Client: The target is a Burkholderiales transcriptional regulator, possibly just one domain: MDPNPIDQAAAIVGSKASLAHLLGVTRAAVGQWSDSGRRVPAEHCPRIEAATKGAVRCEDLRPDVPWQVLRCGPRATGDAVHVLEGGVNAVQAA

The starting minibinder is: SALFSSSLSARQRRRIRRNMRLLRRLLENKGDQLSPDDRRFFQRIYRMLQRVYEVGGALSDEEYAKIGISKATAEAILERVFAAQ

Here is the predicted structure of the unmutated complex.
């Protein structure tokens, strides 16, 4: 089995405690997602994806959820989309 | 907000509308296949997109709270909606 995506996310943001703080949940909850096979609530997945800058994706965390509904249109190269005013690429929100 | 300037562009509006259609179809056709929590989450996303479209821009913290999605989560979702990938 590939590395647990929660463990990967925790390593990127610093620790499971840091990840829990980011999400507004307890450290114990993050531990359950990592250790017990308890599924990550879908509501937390977009924040984790954003915090890891895409390294851990919603699809990695909850492959049973049809995340494709949150991405429109045919895939285009990202170059044209990056040219949004004021870094609105939102993708790099501070 | 950083997600978009002061208002939605025509392209952003089209992306929101498309995502709302996709979400509606998901909820109508496969809603029973989602867990209750996942279904509620996608319903909240639909409502958030609807409000962003109606307002034409960023929502206030109060409006996000009313919908039941944190601002941080909403912004992460909009990032996916506006991304070209």
């Amino acid at each position: 089995m590939d590395p647990n995506p929660i463990d990967q996310a925790a390593a990127i943001v610093g620790s499971k405690a840091s990840l829990a703080h980011l999400l507004g949940v307890t450290r114990a909850a993050v531990g359950q997602w990592s250790d017990s096979g308890r599924r990550v609530p879908a509501e937390h997945c977009p924040r984790i994806e954003a915090a890891t800058k895409g390294a851990v994706r919603c699809e990695d965390l909850r492959p049973d959820v049809p995340w494709q509904v949150l991405r429109c249109g045919p895939r285009a190269t990202g170059d044209a989309v990056h040219v949004l005013e004021g870094g609105v690429n939102a993708v790099q929100a501070a | 907000s950083a997600l978009f300037s002061s208002s939605l562009s025509a392209r952003q509006r089209r992306r929101i509308r498309r995502n709302m259609r996709l979400l509606r179809r998901l909820l109508e056709n496969k809603g029973d296949q989602l867990s209750p929590d996942d279904r509620r989450f996608f319903q909240r996303i639909y409502r958030m997109l609807q409000r962003v479209y109606e307002v034409g821009g960023a929502l206030s913290d109060e409006e996000y709270a009313k919908i039941g999605i944190s601002k941080a989560t909403a912004e992460a979702i909009l990032e996916r909606v506006f991304a070209a990938q």

Consultant: All structures and outcomes here are a model's predictions, plausible but unverified by measurement.

Client: Binder loop residue S35 has no steady contact, and I77 in helix 4 rests on target P46. Does S35→A/I77→V hold the target more tightly?

Consultant: The prediction says yes, so it becomes the baseline. The pose shifts: A35 grazes target R39, and V77 touches target P46 and L70. The smaller valine may settle better there, though neither replacement is tested alone.

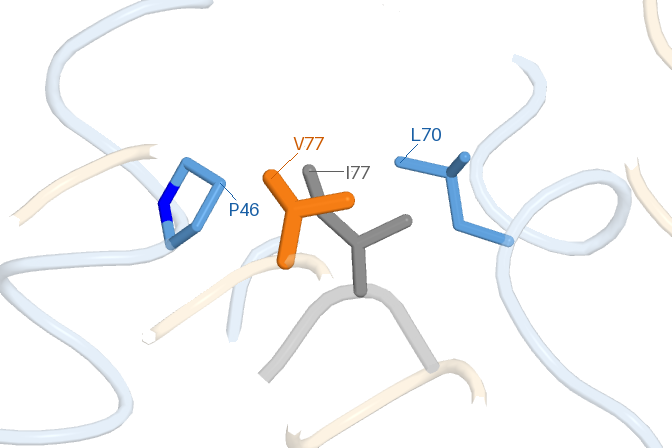
I77→V beside target P46 and L70, with the old side chain gray, the new orange and target residues blue. Only one of the repeated predictions is pictured each time, with dashes for its possible hydrogen bonds; some don't hold up in repeat predictions, and the text doesn't count them.

Client: Binder L22 (helix 1) touches target V69, and D38 (helix 2) pairs with target R62 near D64. K71 is free, and Q85 brushes target residues 71–75. Is L22→Q/D38→A/K71→P/Q85→E better or worse?

Consultant: Predicted better, and all four enter the baseline. Q22 only grazes target V69, while P71 and E85 are free. A38 meets target V65, and binder D37 takes over the R62 salt bridge. Removing an acid beside target D64 plausibly relieves repulsion.

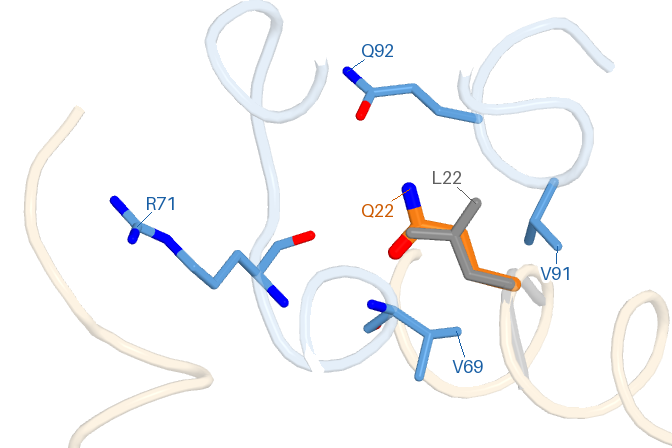
L22→Q near target V69 and R71, with the old binder overlaid on the new pose.

Client: Binder R15 grazes target C72, V77 touches P46, and E85 is free. R80, in helix 4, pairs with target E49 and E59. Would dropping R15→E/V77→F/R80→F/E85→D mean missing a better binder?

Consultant: No, predicted binding falls sharply. E15 and D85 are free, F77 moves onto target L70, and F80 loses both salt bridges. Helix 1 also loses contacts, so two neighboring rings may fit poorly.

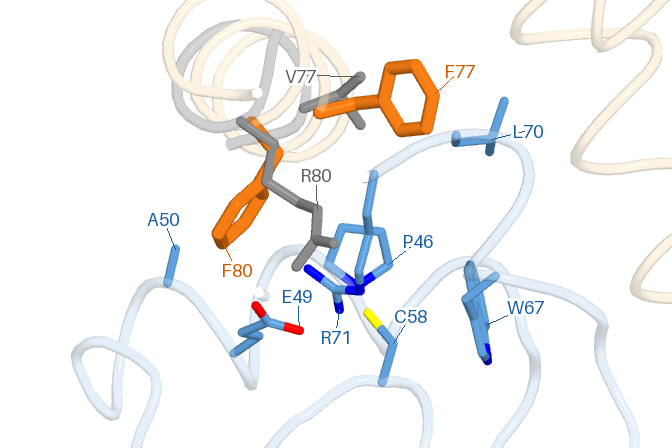
R80→F and V77→F near target P46, E49 and L70.

Client: Binder L26 (helix 1) covers target P66 and V69, and F41 (helix 2) covers target A42, E43, P46 and W67. R80 has its salt bridges and E85 is free. Is L26→W/F41→H/R80→Y/E85→Y stronger or weaker?

Consultant: Much weaker in the model. W26 keeps its partners, Y80 hydrogen-bonds to target P46 and E49, and Y85 grazes R71. But H41 loses target P46 and the pose shifts, perhaps because histidine is too polar there.

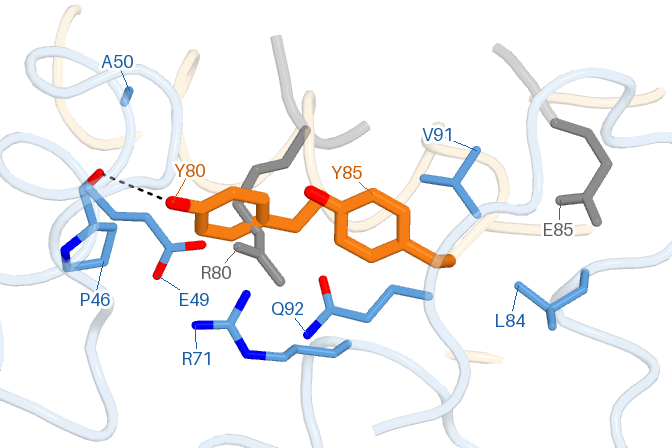
R80→Y and E85→Y near target P46, E49 and R71.

Client: Binder R18 touches target C72, while L26 and loop residue L34 share target P66. D37 (helix 2) bonds to target R62 and A42's backbone. Does R18→K/L26→D/L34→Y/D37→N grip more tightly?

Consultant: Its predicted grip loosens greatly. Y34 keeps target P66, but K18 and N37 lose their contacts and D26 only skims V69. Losing a salt bridge and putting charge against a nonpolar patch probably both hurt.

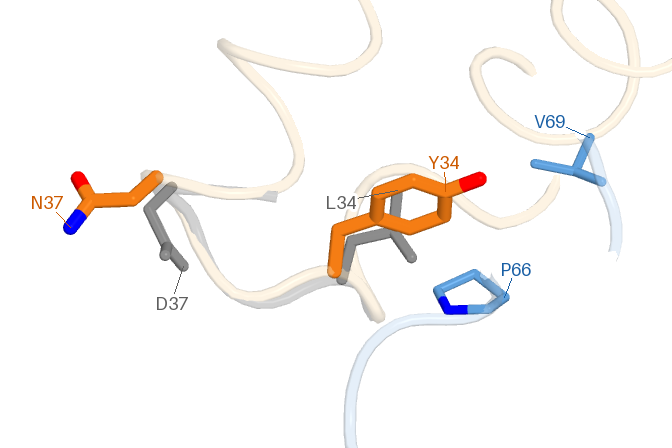
D37→N and L34→Y, with target P66 and V69 and the old binder overlaid on the new pose.

Client: Neither binder I69, in a loop, nor A74, in helix 4, steadily touches the target. Does I69→R/A74→G make a better or worse binder?

Consultant: Worse, by prediction. R69 grazes target E43, G74 stays free, and binder F42 and I45 lose target W67 and L70 respectively. Glycine may loosen the helix, or isoleucine may support the fold.

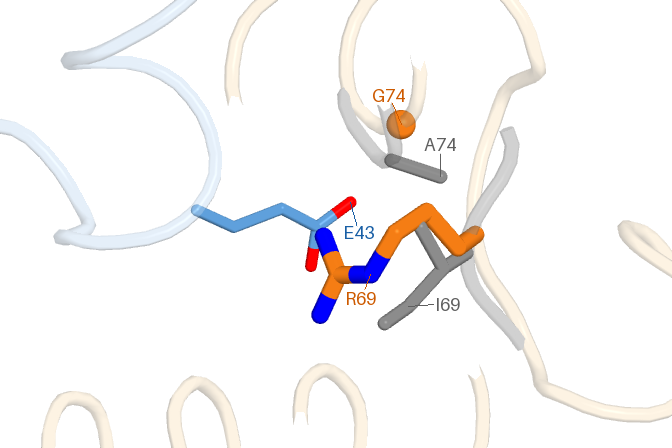
I69→R and A74→G, with target E43.

Client: Binder N19, in helix 1, rests on target L70, and I69 is free. Would I miss anything by skipping N19→A/I69→R?

Consultant: No, computed binding declines. A19 just reaches target V69, R69 again grazes E43, and binder I45 again loses L70. That repetition casts suspicion on I69→R.

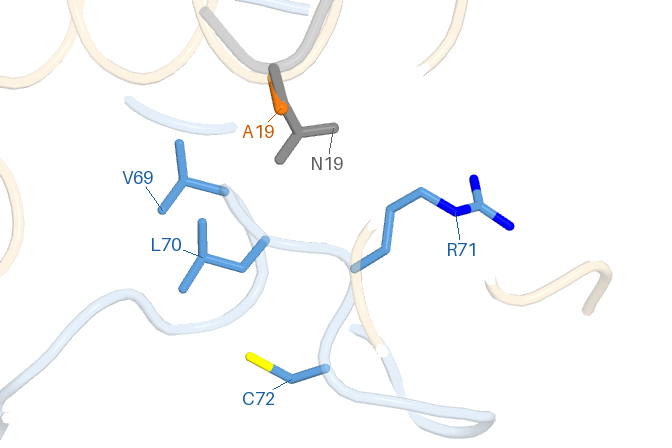
N19→A beside target V69, L70, R71 and C72.

Client: With binder N19 on target L70 and F41 on the patch around target P46, would N19→Y/F41→N be stronger or weaker?

Consultant: Far weaker, the model suggests, with no reliable pose to read contacts from. Asparagine probably cannot replace the ring's nonpolar surface, and tyrosine may crowd position 19.

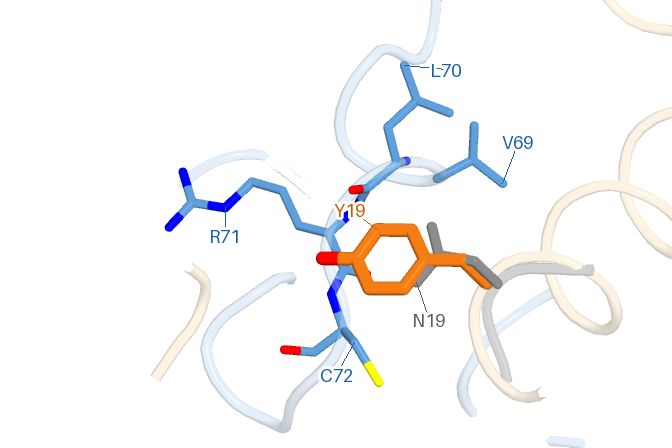
N19→Y near target V69 and L70, with the variant overlaid on the baseline pose.

Client: Binder Q22 grazes target V69, and A76 in helix 4 sits on target P46. Does Q22→E/A76→H hold on more tightly?

Consultant: Seemingly not; predicted binding weakens. E22 touches target T77, and H76 adds A50 and a hydrogen bond to E49. However, binder N19 and I45 lose target L70, so the additions may disturb existing packing.

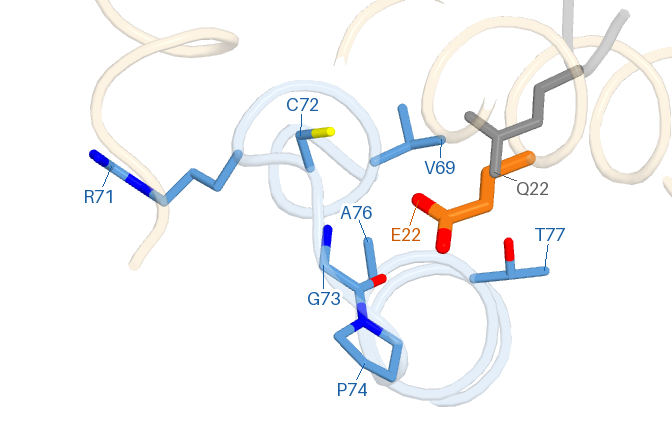
Q22→E near target V69, G73 and T77.

Client: Binder L23, in helix 1, lies against target V69 and L70, while A35 brushes target R62 and D64. How do you assess L23→F/A35→V?

Consultant: As a worse binder, computationally. F23 keeps both partners and V35 remains peripheral, but binder L26 loses target P66 and R80 loses its hydrogen bond to target W67. The ring may nudge its neighbors aside.

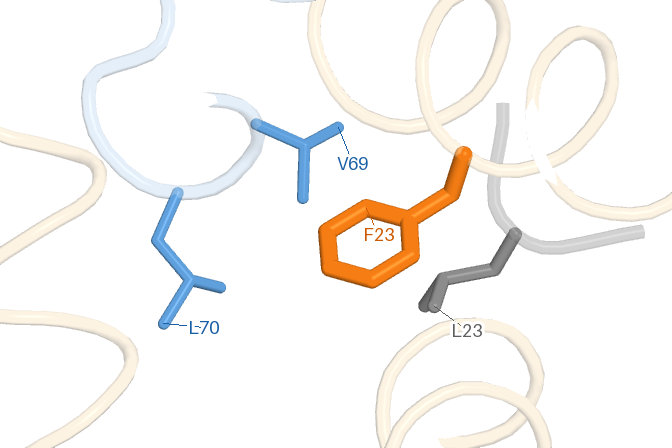
L23→F against target V69 and L70.

Client: In binder helix 2, F42 covers target V65, P66, W67 and V69, and I45 shares target L70 with N19. E85 is free. Would discarding N19→S/F42→A/I45→L/E85→R cost me a better binder?

Consultant: No, modelled binding drops steeply. L45 keeps target L70 and S19 grazes C72, but binder A42 touches nothing and R85 approaches the like-charged target R75. The missing ring likely leaves a hollow.

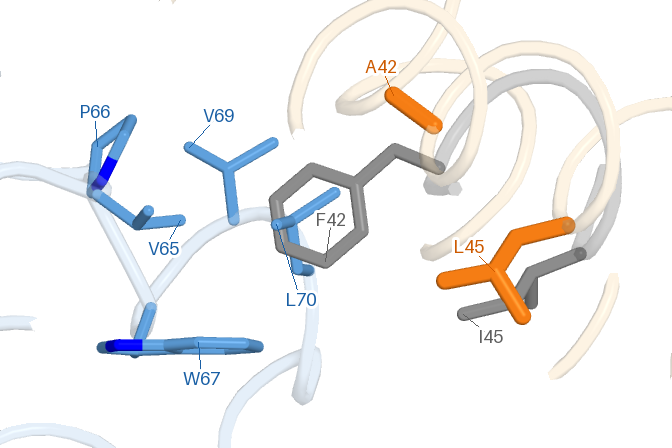
F42→A and I45→L near target V65, P66, W67, V69 and L70.

Client: Binder F41 covers target A42, E43, P46 and W67, and E85 is free. Would you call F41→Y/E85→T stronger or weaker?

Consultant: Predicted much weaker. T85 stays free, and Y41 keeps those partners and adds target L70. Yet the pose shifts and binder F42 loses target W67, suggesting the hydroxyl is hard to accommodate.

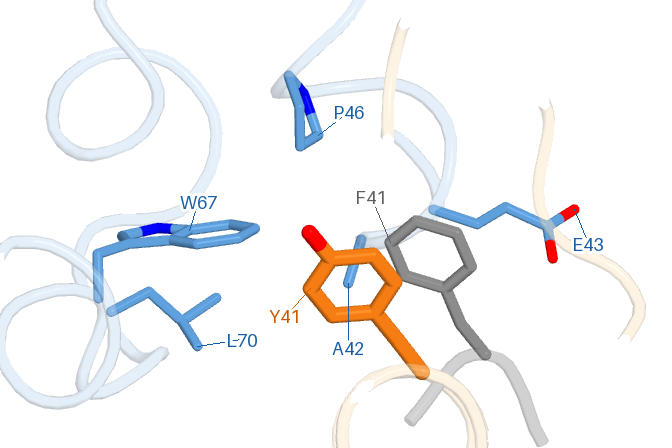
F41→Y among target A42, E43, P46, W67 and L70.

Client: Binder F42 spans target V65 to V69, and V77 touches target P46. Does F42→V/V77→L tighten the hold?

Consultant: No, the expected grip is far looser. L77 keeps target P46, but V42 reaches only P66 and the pose moves. Being nonpolar is apparently insufficient without the ring's reach.

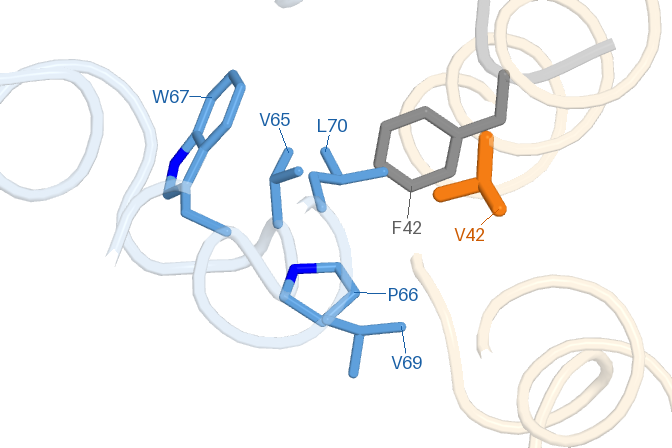
F42→V facing target V65, P66, W67, V69 and L70.

Client: Binder R25, in helix 1, is free. A38 touches target V65, F42 covers the patch around W67, and binder A76 touches P46. Is R25→P/A38→V/F42→I/A76→R better or worse?

Consultant: Far worse in the prediction. V38 and R76 keep their partners, but I42 retains only target P66, as valine did. P25 touches nothing and may also distort its helix.

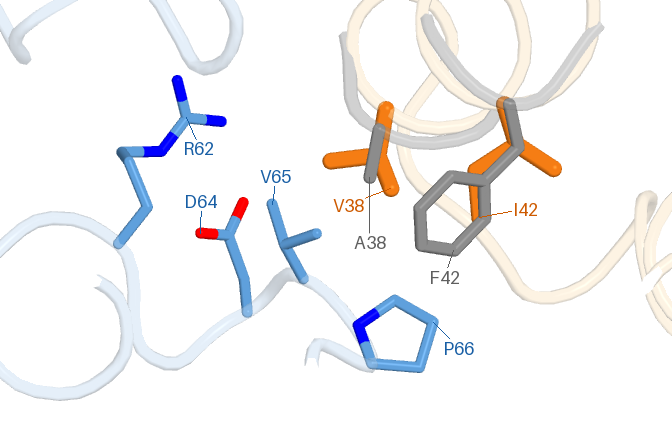
F42→I and A38→V near target R62, D64, V65 and P66, with the old binder overlaid on the new pose.

Client: Binder L23 contacts target V69 and L70, and E79 in helix 4 skims target A50. Should I keep L23→A/E79→K on my list?

Consultant: Drop it; predicted binding declines. K79 is free, A23 only brushes target V69, and the pose shifts. Alanine seems too short to fill leucine's space.

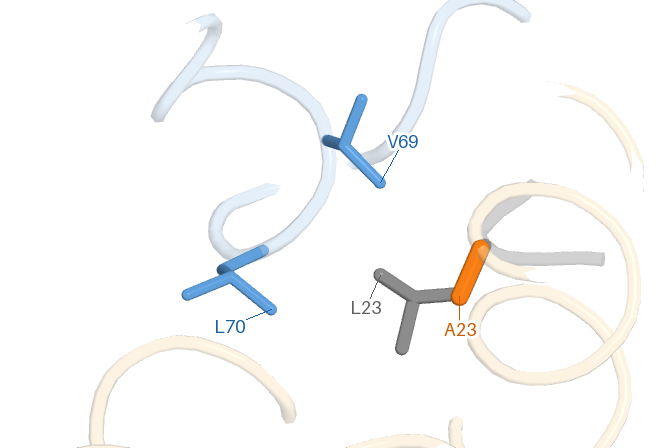
L23→A opposite target V69 and L70.

Client: Binder N19 touches target L70. R80 does too, besides bonding to target E49, E59 and W67's backbone. Is N19→A/R80→I stronger or weaker?

Consultant: Predicted stronger, making it the baseline. I80 nestles against target P46, E49, L70 and R71. A19 grazes target V69, while binder R18 and Q22 gain hydrogen bonds to the backbone of target G73 and V69. Compact nonpolar packing may outweigh the lost salt bridges. N19→A fared worse alongside I69→R, but neither replacement here is isolated.

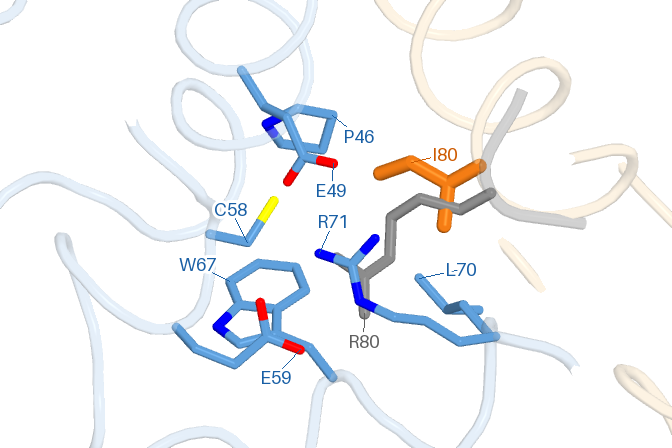
R80→I near target P46, E49, E59, L70 and R71.

Client: Binder A35 brushes target R39, R62 and D64, F42 covers the W67 patch, V77 touches P46, and binder E85 now touches C72. Does A35→K/F42→K/V77→E/E85→G hold more tightly?

Consultant: Its predicted grip is far weaker, and no trustworthy pose emerges. Charges at binder positions 42 and 77 would face nonpolar surfaces, where shedding water is probably too costly.

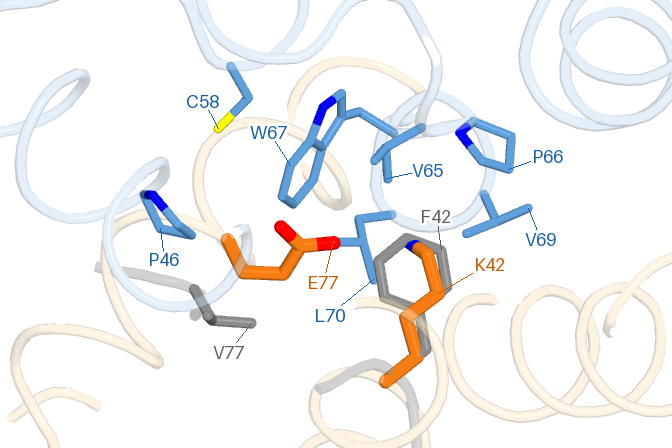
F42→K and V77→E near target P46, W67 and L70, with the variant overlaid on the baseline pose.

Client: Binder R25 and K66, the latter in helix 3, have no steady target contacts. Is R25→S/K66→R better or worse?

Consultant: Neither; it is predicted to be comparable, so the baseline stays. Both remain off the interface, which probably explains the tolerance, although binder Q22 loses a hydrogen bond to target T77.

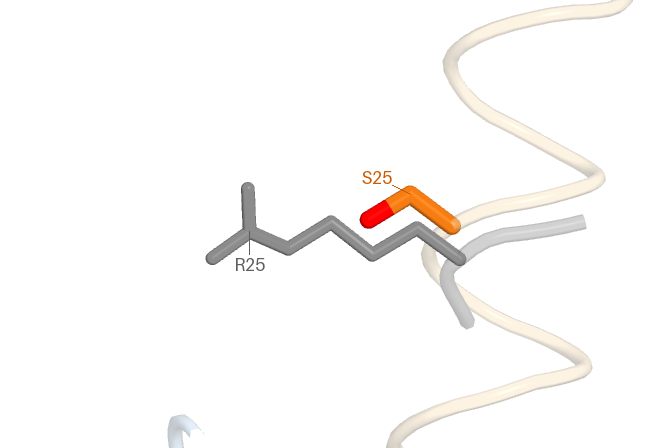
R25→S, with no target residue close enough to draw.

Client: Binder D37 bonds to target R62 and A42's backbone, and E85 touches target C72. Would dropping D37→W/E85→L forfeit a better binder?

Consultant: No, computed binding falls heavily. W37 lies against target A42 and R62 without either bond, L85 moves to target E49, and the pose shifts. Bulk apparently cannot substitute for the paired charges.

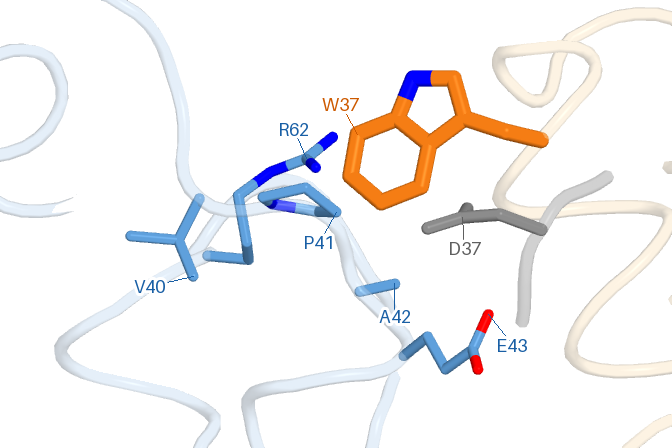
D37→W near target A42, E43 and R62.

Client: Which design is best overall?

Consultant: The baseline carrying N19→A/L22→Q/S35→A/D38→A/K71→P/I77→V/R80→I/Q85→E, confidently modelled and predicted to bind far better than the start: SALFSSSLSARQRRRIRRAMRQLRRLLENKGDQLAPDARRFFQRIYRMLQRVYEVGGALSDEEYAKIGISPATAEAVLEIVFAAE

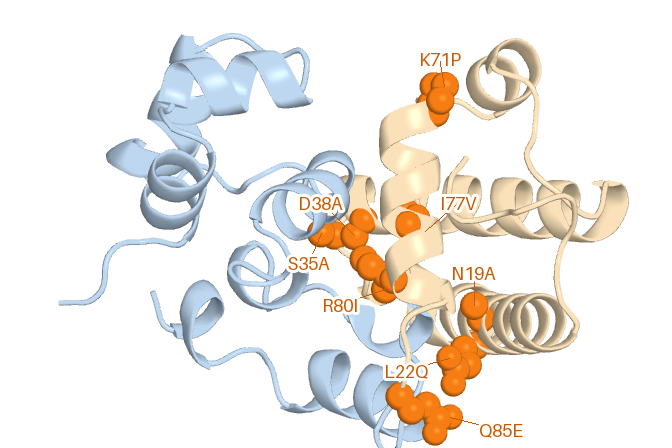
The final complex, with the target pale blue, the binder pale orange and side chains differing from the start as orange spheres.

Client: What does this target want from a binder?

Consultant: The predictions favor nonpolar coverage of target P46 and V65 through L70, centered on binder F41 and F42. Every variant replacing either phenylalanine fares far worse, though always with accompanying replacements. Around them, they favor leucines at binder positions 23, 26 and 34, isoleucine at 45, small residues at 38 and 76, and compact branched ones at 77 and 80.

At the rim, they favor binder D37 pairing with target R62, and R18 and Q22 hydrogen-bonding to the target backbone. They disfavor charges facing the nonpolar patches, extra rings, arginine at binder position 69, and probably glycine or proline introduced mid-helix.